Minibinder variants against bovine SAP18

The target was SAP18, a histone deacetylase complex subunit from Bos taurus. Its binding site comprised a strand, a neighboring helical surface with both charged and nonpolar side chains, and nearby loops.

Target sequence: AVESRVTQEEIKKEPEKPIDREKTCPLLLRVFTTNNGRHHRMDEFSRGNVPSSELQIYTWMDATLKELTSLVKEVYPEARKKGTHFNFAIVFTDLKRPGYRVKEIGSTMSGRKGTDDSMTLQSQKFQIGDYLDIAITPPNRAPPTSGRMRPY

Starting sequence of the 71-residue minibinder: SEELRRRLQRKAHRFLREWYHMEVSLGEVFVDEIREAEGNYFAWVRTKAGDRFLFLFMDGKFPLIALLEPQ

Predicted structure:
Amino acid sequence: AVESRVTQEEIKKEPEKPIDREKTCPLLLRVFTTNNGRHHRMDEFSRGNVPSSELQIYTWMDATLKELTSLVKEVYPEARKKGTHFNFAIVFTDLKRPGYRVKEIGSTMSGRKGTDDSMTLQSQKFQIGDYLDIAITPPNRAPPTSGRMRPY
Amino acid sequence: SEELRRRLQRKAHRFLREWYHMEVSLGEVFVDEIREAEGNYFAWVRTKAGDRFLFLFMDGKFPLIALLEPQ
Repeated sequence: AVESRVTQEEIKKEPEKPIDREKTCPLLLRVFTTNNGRHHRMDEFSRGNVPSSELQIYTWMDATLKELTSLVKEVYPEARKKGTHFNFAIVFTDLKRPGYRVKEIGSTMSGRKGTDDSMTLQSQKFQIGDYLDIAITPPNRAPPTSGRMRPY
Repeated sequence: SEELRRRLQRKAHRFLREWYHMEVSLGEVFVDEIREAEGNYFAWVRTKAGDRFLFLFMDGKFPLIALLEPQ
């Protein structure tokens, strides 16, 4: 009967204590955005360099992609347009090698609920000192056409 | 409303003092603009010294802020 309950792995178990934001010191989350659907090149982060137009967000490890999207849309109102896509990536460094790497973690979209909306920084193993890079894709005005290309 | 603006002002002031360690009185914190969307409040907050912050209050409990660097 050991095999009867093998579907216990419904979702990644991220056993996290609830964060009392009123009693917990926030972390500084350094966020960078693009508006062309591509993440910044990793060589833009070398030698203490970072891309321009940084957003400095003080938040907690339980911040969700939906919360962060909401804040970004307030700073950049044009991103509120329905169908705007937000691709989130953690930019991090490896102790073994100089230079930064990127790990895509999830996405959201203006005007649509998504399965990644509730994803947290903590669930994706974000670490102090990492950056968050957000590749923003405006809604595509050409597709969907008879061309059958659909970005989503 | 003025009650909402004052409430958000107090929450912003507390936030600035507790973790920014900013020596700022309540009257030196100004809520310039409030926008409500989907049950959240976005408040653009300015200090008398000219610092600017965007606060997001989700259901009134969970502040999330961004400090925008001047151009």

All structures, gains, losses and neutral effects described here were computed, not measured. Each trial made two replacements in the binder and was compared with the current lead, initially the starting design.

In trial 1, where Trp19Phe and Leu67Arg were made, predicted affinity was about preserved. In the binder's first helix, Phe19 kept tryptophan's contact with target Pro26 and also reached target Trp60, so a smaller aromatic ring seemed adequate. Position 67, in the binder's fourth strand, kept a backbone hydrogen bond to target Gln56, a bond that involves neither side chain. The starting design remained the current lead.

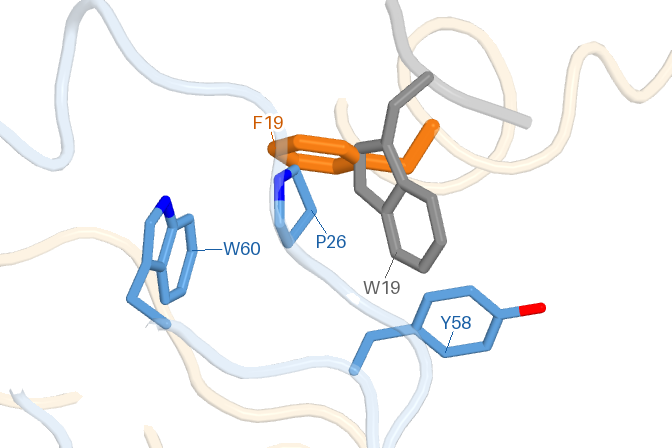
Trp19Phe beside target Pro26, Tyr58 and Trp60, with the old side chain gray, the new one orange and target residues blue. Throughout, dashed lines are the polar contacts of just the one model drawn; the description keeps to bonds found in a majority of the models.

With Ile65Val and Leu67Arg in place in trial 2, the binder was predicted to bind about as well. Both fourth-strand positions retained their backbone hydrogen bonds, to target Tyr58 and Gln56 respectively. Valine, like isoleucine, is branched near the backbone and suits a strand, which probably preserved the pairing. Neither replacement was kept from this trial.

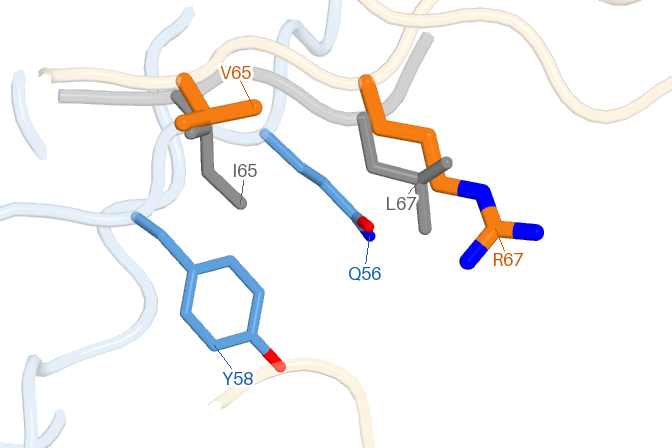
Ile65Val and Leu67Arg with target Gln56 and Tyr58.

Introducing Trp19Ile and Arg35Trp in trial 3 lowered computed binding. Binder Ile19 still lay against target Pro26. In the binder's first strand, Trp35 touched and hydrogen-bonded to target Glu74 but could not form arginine's salt bridge with it. Losing either that charge pair or the ring at position 19 could have been responsible, and both replacements were dropped.

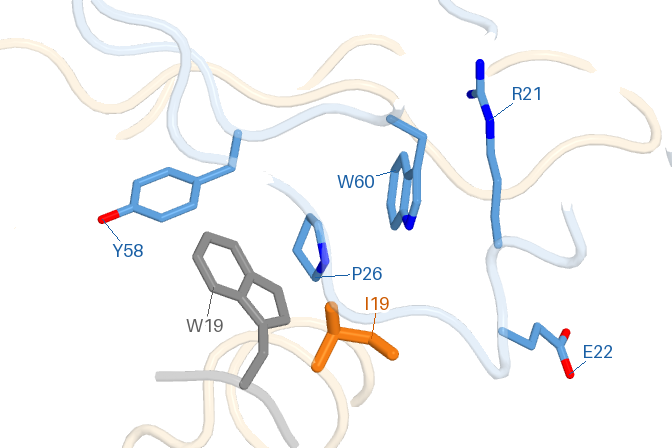
Trp19Ile near target Pro26, Tyr58 and Trp60.

Following Pro63Trp and Glu69Asn in trial 4, the modelled complex was about equally stable. Binder loop residue Pro63 had only grazed the target, whereas tryptophan rested against target Arg21 and Glu67. Neighboring binder Phe62 lost its own contact with that arginine, perhaps cancelling the gain. Position 69 made no lasting contact in either form, and the current lead stood.

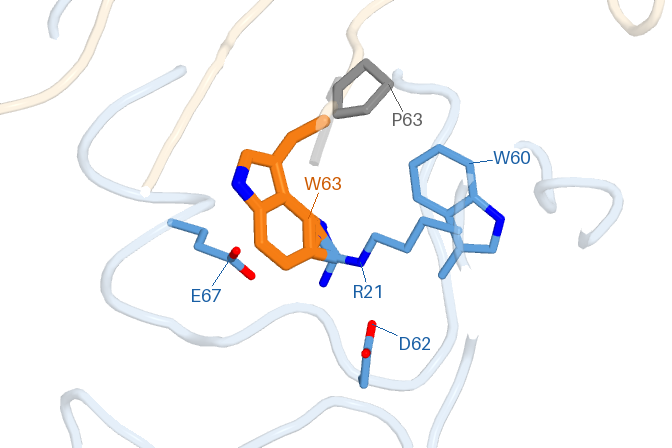
Pro63Trp with target Arg21, Trp60, Asp62 and Glu67.

In trial 5, Leu64Ala and Leu67Arg left the binder with tighter predicted binding. In its fourth strand, Leu64 had pressed against target Ile57, Thr59, Glu67 and Leu71, while alanine only skimmed the surface. Binder Arg67 kept the backbone bond to target Gln56. Elsewhere, binder Leu56 reached target Glu67, and binder Phe62 gained a backbone hydrogen bond to target Arg21. The binder may have settled differently around alanine, although that replacement was never tested alone. This variant became the current lead.

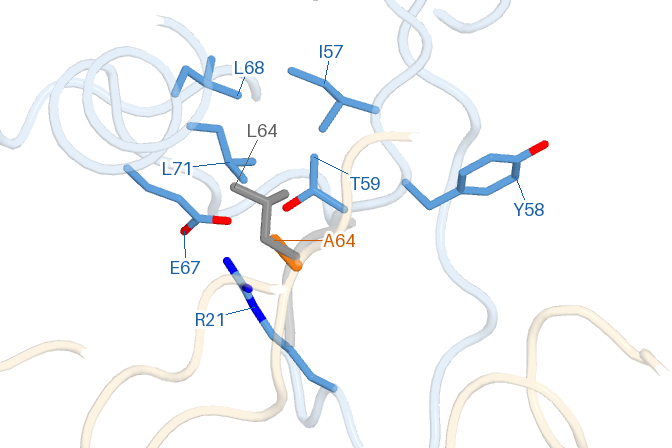
Leu64Ala among target residues including Ile57, Thr59, Glu67 and Leu71.

For the Phe42Tyr and Arg67Leu variant of trial 6, predicted binding persisted about unchanged. Tyr42, in the binder's second strand, covered target Ser70 and Glu74 as phenylalanine had. Binder Leu67 exchanged the backbone bond to target Gln56 for nonpolar contacts with target Leu55, Ile57, Leu71 and Val75. These changes may have balanced out, and neither replacement was kept.

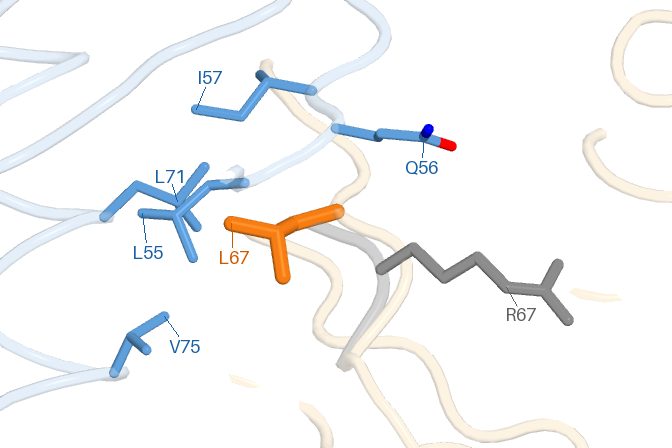
Arg67Leu with target Leu55, Gln56, Ile57, Leu71 and Val75.

When Tyr20Leu and Ile65Val were made in trial 7, computed affinity climbed. Leu20, in the binder's first helix, still met target Tyr58. Binder Val65 kept its backbone bond to that tyrosine but gave up isoleucine's packing against it, and binder Phe15 shifted to it from target Trp60. Smaller side chains may have allowed a better fit around the ring, though neither could be credited separately. Both entered the current lead.

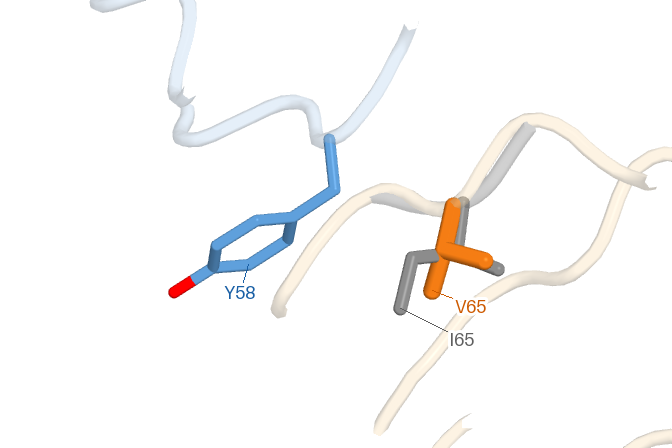
Ile65Val beside target Tyr58.

With His21Ile and Glu38Thr in place in trial 8, the binder was expected to bind worse. Its loop residue Glu38 had formed salt bridges with target Lys66 and Lys73, whereas the short, uncharged threonine held no contact. Binder loop position 21 stayed off the target, so the lost charge pairs seemed the likelier cause. The variant was set aside.

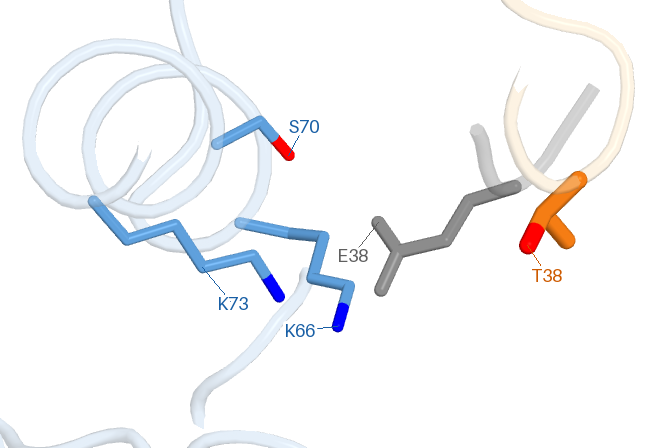
Glu38Thr with target Lys66, Ser70 and Lys73.

Introducing Arg35Asn and Trp44Asp in trial 9 reduced predicted binding. Binder Arg35 had lain along target Glu74 and Arg80, forming a salt bridge with the glutamate, which Trp44 in the binder's second strand also touched. Neither shorter side chain maintained a contact. Uncovering this part of the target's helical surface probably explained the decline, and the current lead stood.

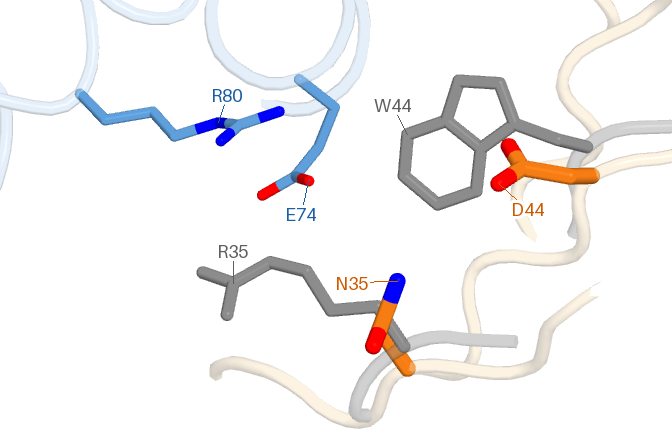
Arg35Asn and Trp44Asp with target Glu74 and Arg80.

Following Phe42Asn and Lys61Gln in trial 10, the modelled complex was less stable. Binder Asn42 touched and hydrogen-bonded to target Glu74 but lacked the ring's contact with target Ser70. Gln61 removed a positive charge from a binder loop near target Arg21. Both the new bond and the relief of repulsion might have helped, so the loss of broad aromatic packing plausibly outweighed them. Neither replacement was retained.

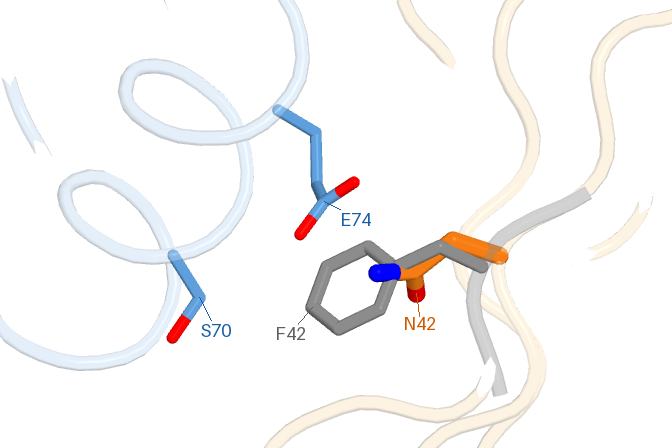
Phe42Asn with target Ser70 and Glu74.

In trial 11, Met58His and Ala66Asp left predicted binding far weaker. Ala66, in the binder's fourth strand, had sat lightly over a largely nonpolar patch. Aspartate hydrogen-bonded to the backbone of target Gln56 but brought a charge against target Ile57 and Leu71, where shedding its water was probably costly. Binder loop position 58 also lost its contact with target Glu67. The pair was rejected.

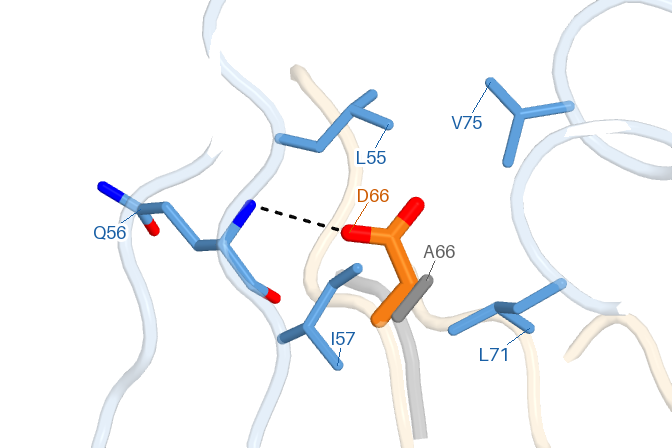
Ala66Asp with target Leu55, Gln56, Ile57, Leu71 and Val75.

For the His21Gly and Ala66Val variant of trial 12, computed binding deteriorated. Binder Val66 made chemically suitable contacts with target Ile57, Leu71 and Val75, although binder Leu54 lost touch with target Leu71. Binder Gly21, like histidine, made no steady contact. The contacts gave no clear explanation; valine's branching may have fitted poorly, or glycine may have loosened the loop. The current lead was unchanged.

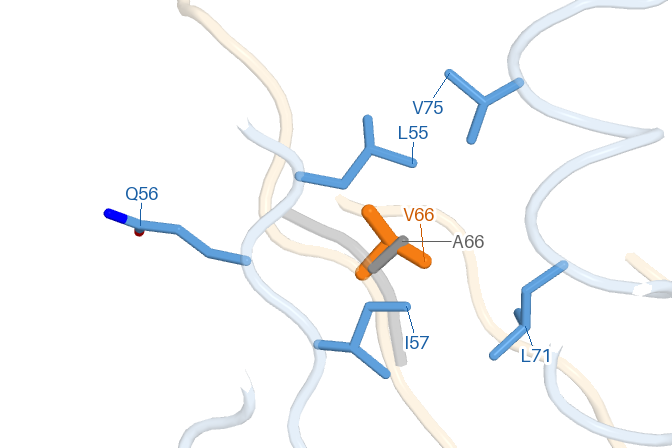
Ala66Val with target Leu55, Gln56, Ile57, Leu71 and Val75.

Where His21Leu and Leu68Ile were made, in trial 13, predicted affinity held roughly level. Binder position 21 again stayed clear of the target. At binder loop position 68, isoleucine only brushed target Val75, on which leucine had rested, but binder Trp44 picked up a contact there and perhaps compensated. Neither replacement was carried forward.

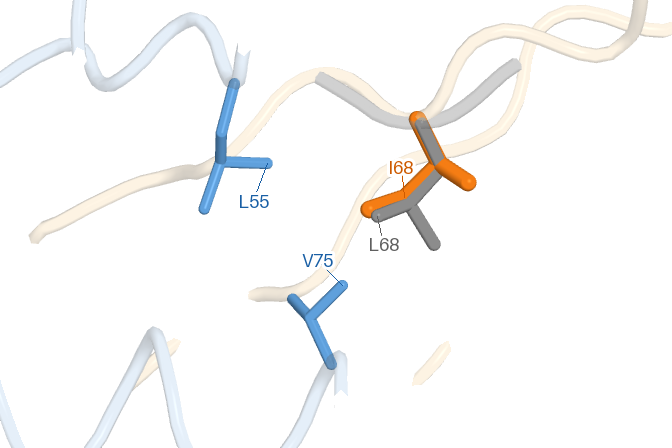
Leu68Ile with target Leu55 and Val75.

With Phe15Asn and Phe42Glu in place in trial 14, the binder was predicted to bind worse. Asn15, in its first helix, lost the ring's contact with target Tyr58 and scarcely reached target Trp60. Binder Glu42 no longer covered target Ser70 and set a negative charge beside target Glu74. Lost aromatic packing and repulsion could both have contributed, and the variant was dropped.

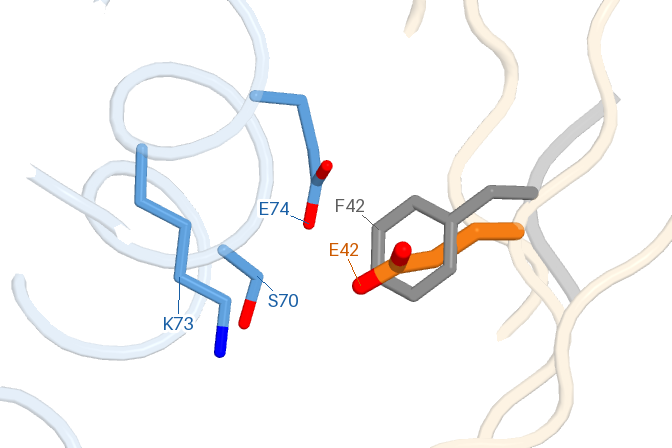
Phe42Glu with target Ser70, Lys73 and Glu74.

Introducing His21Phe and Ala64Phe in trial 15 left computed binding essentially intact. Binder Phe21 did not engage the target. Binder Ala64 had by then been touching target Glu67, and phenylalanine added target Arg21, Thr59, Trp60, Ala63 and Leu68, while binder Phe62 lost its hold on target Arg21. Position 64 evidently had room for bulk, so small size alone could not explain trial 5. The current lead stood.

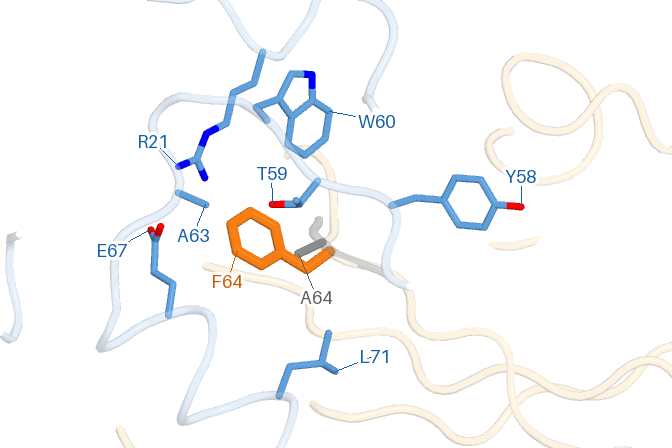
Ala64Phe among target residues including Arg21, Thr59, Trp60, Ala63 and Glu67.

Following Leu20Phe and Arg35Glu in trial 16, the modelled complex was slightly less stable. Binder Phe20 kept the contact with target Tyr58, but binder Phe15 lost it. Reversing the charge at binder position 35 replaced attraction to target Glu74 with repulsion, while creating a salt bridge with target Arg80. That partial compensation may have kept the decline small. Neither replacement was kept.

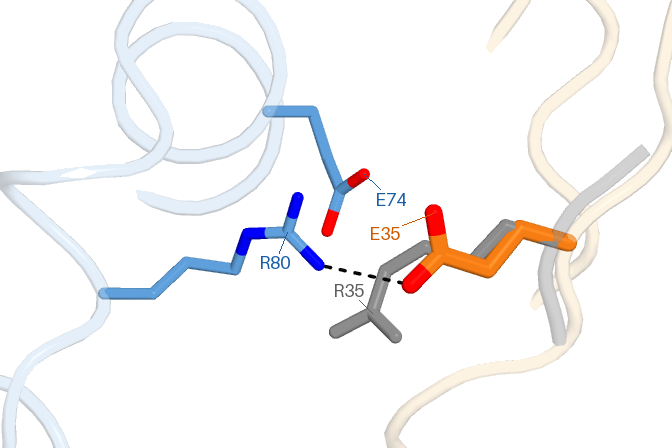
Arg35Glu with target Glu74 and Arg80.

In trial 17, Met58Ser and Ala66Leu left predicted binding about as tight as before. Binder Ser58 lost methionine's contact with target Glu67, while binder Leu66 reached into the patch of target Leu55, Ile57, Leu71 and Val75. A large nonpolar residue thus seemed acceptable at position 66, pointing to charge rather than size in trial 11 and against simple overcrowding in trial 12. The current lead was retained.

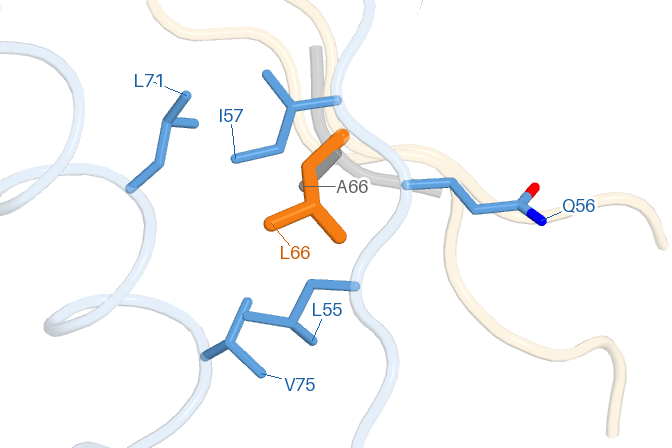
Ala66Leu with target Leu55, Gln56, Ile57, Leu71 and Val75.

For the Glu18Arg and Phe62Ile variant of trial 18, predicted binding improved. Glu18, in the binder's first helix, had made no lasting contact, whereas arginine formed a salt bridge with target Glu22 and hydrogen-bonded to its backbone. Binder loop residue Ile62 gave up phenylalanine's contacts with target Arg21 and Glu22 and only grazed target Trp60. Next to it, binder Pro63 gained a backbone hydrogen bond to target Thr59 and a contact with target Glu67. The new charge pair and a resettled loop may both have helped, and both replacements were kept.

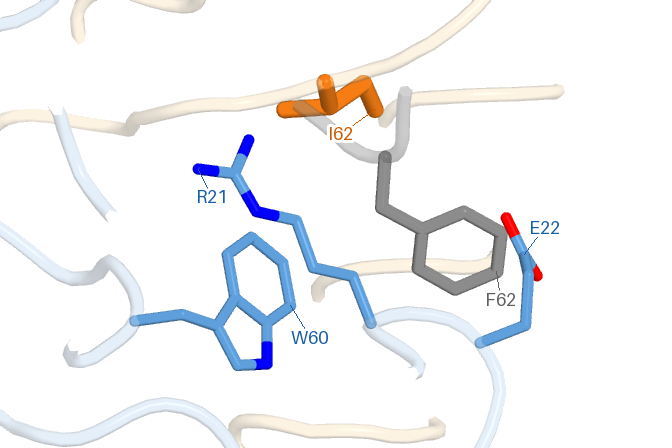
Phe62Ile with target Arg21, Glu22 and Trp60.

The trial 18 variant was the best overall and was predicted to bind far better than the starting design. It carried Glu18Arg, Tyr20Leu, Phe62Ile, Leu64Ala, Ile65Val and Leu67Arg.

Final sequence: SEELRRRLQRKAHRFLRRWLHMEVSLGEVFVDEIREAEGNYFAWVRTKAGDRFLFLFMDGKIPAVARLEPQ

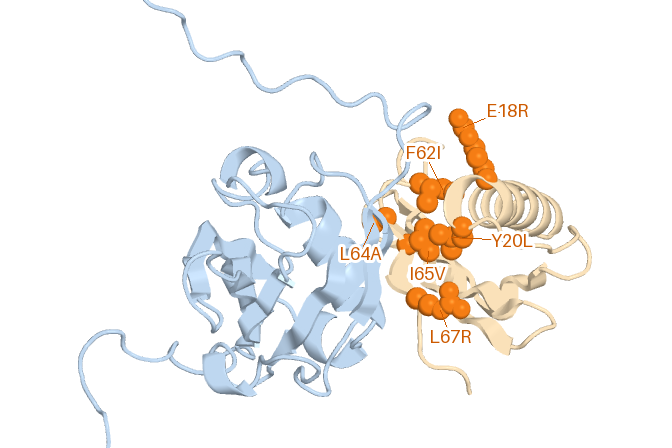
The whole final complex, with the target pale blue, the binder pale orange and side chains that differ from the start as orange spheres.

Taken together, the predictions favored a binder whose fourth strand paired with the target's strand, through backbone bonds from positions 65 and 67 to target Tyr58 and Gln56. Around this pairing they favored nonpolar cover: binder Phe15 and Leu20 on target Tyr58, an aromatic ring at binder position 19 on target Pro26, another at position 42 over target Ser70 and Glu74, and binder Leu54 against target Leu71 and Val75. They also favored complementary charges, with binder Arg18 facing target Glu22, binder Arg35 facing target Glu74, and binder Glu38 reaching target Lys66 and Lys73.

Because replacements came in pairs, preferences at single positions remained inferences. Binder position 64 accepted alanine or phenylalanine and position 66 alanine or leucine, but the variants with the larger residues brought no predicted gain. The predictions weighed against polar residues in place of the rings at binder positions 15 and 42, against giving up the salt bridges at 35 and 38, and most strongly against a negative charge at 66 facing the target's nonpolar patch.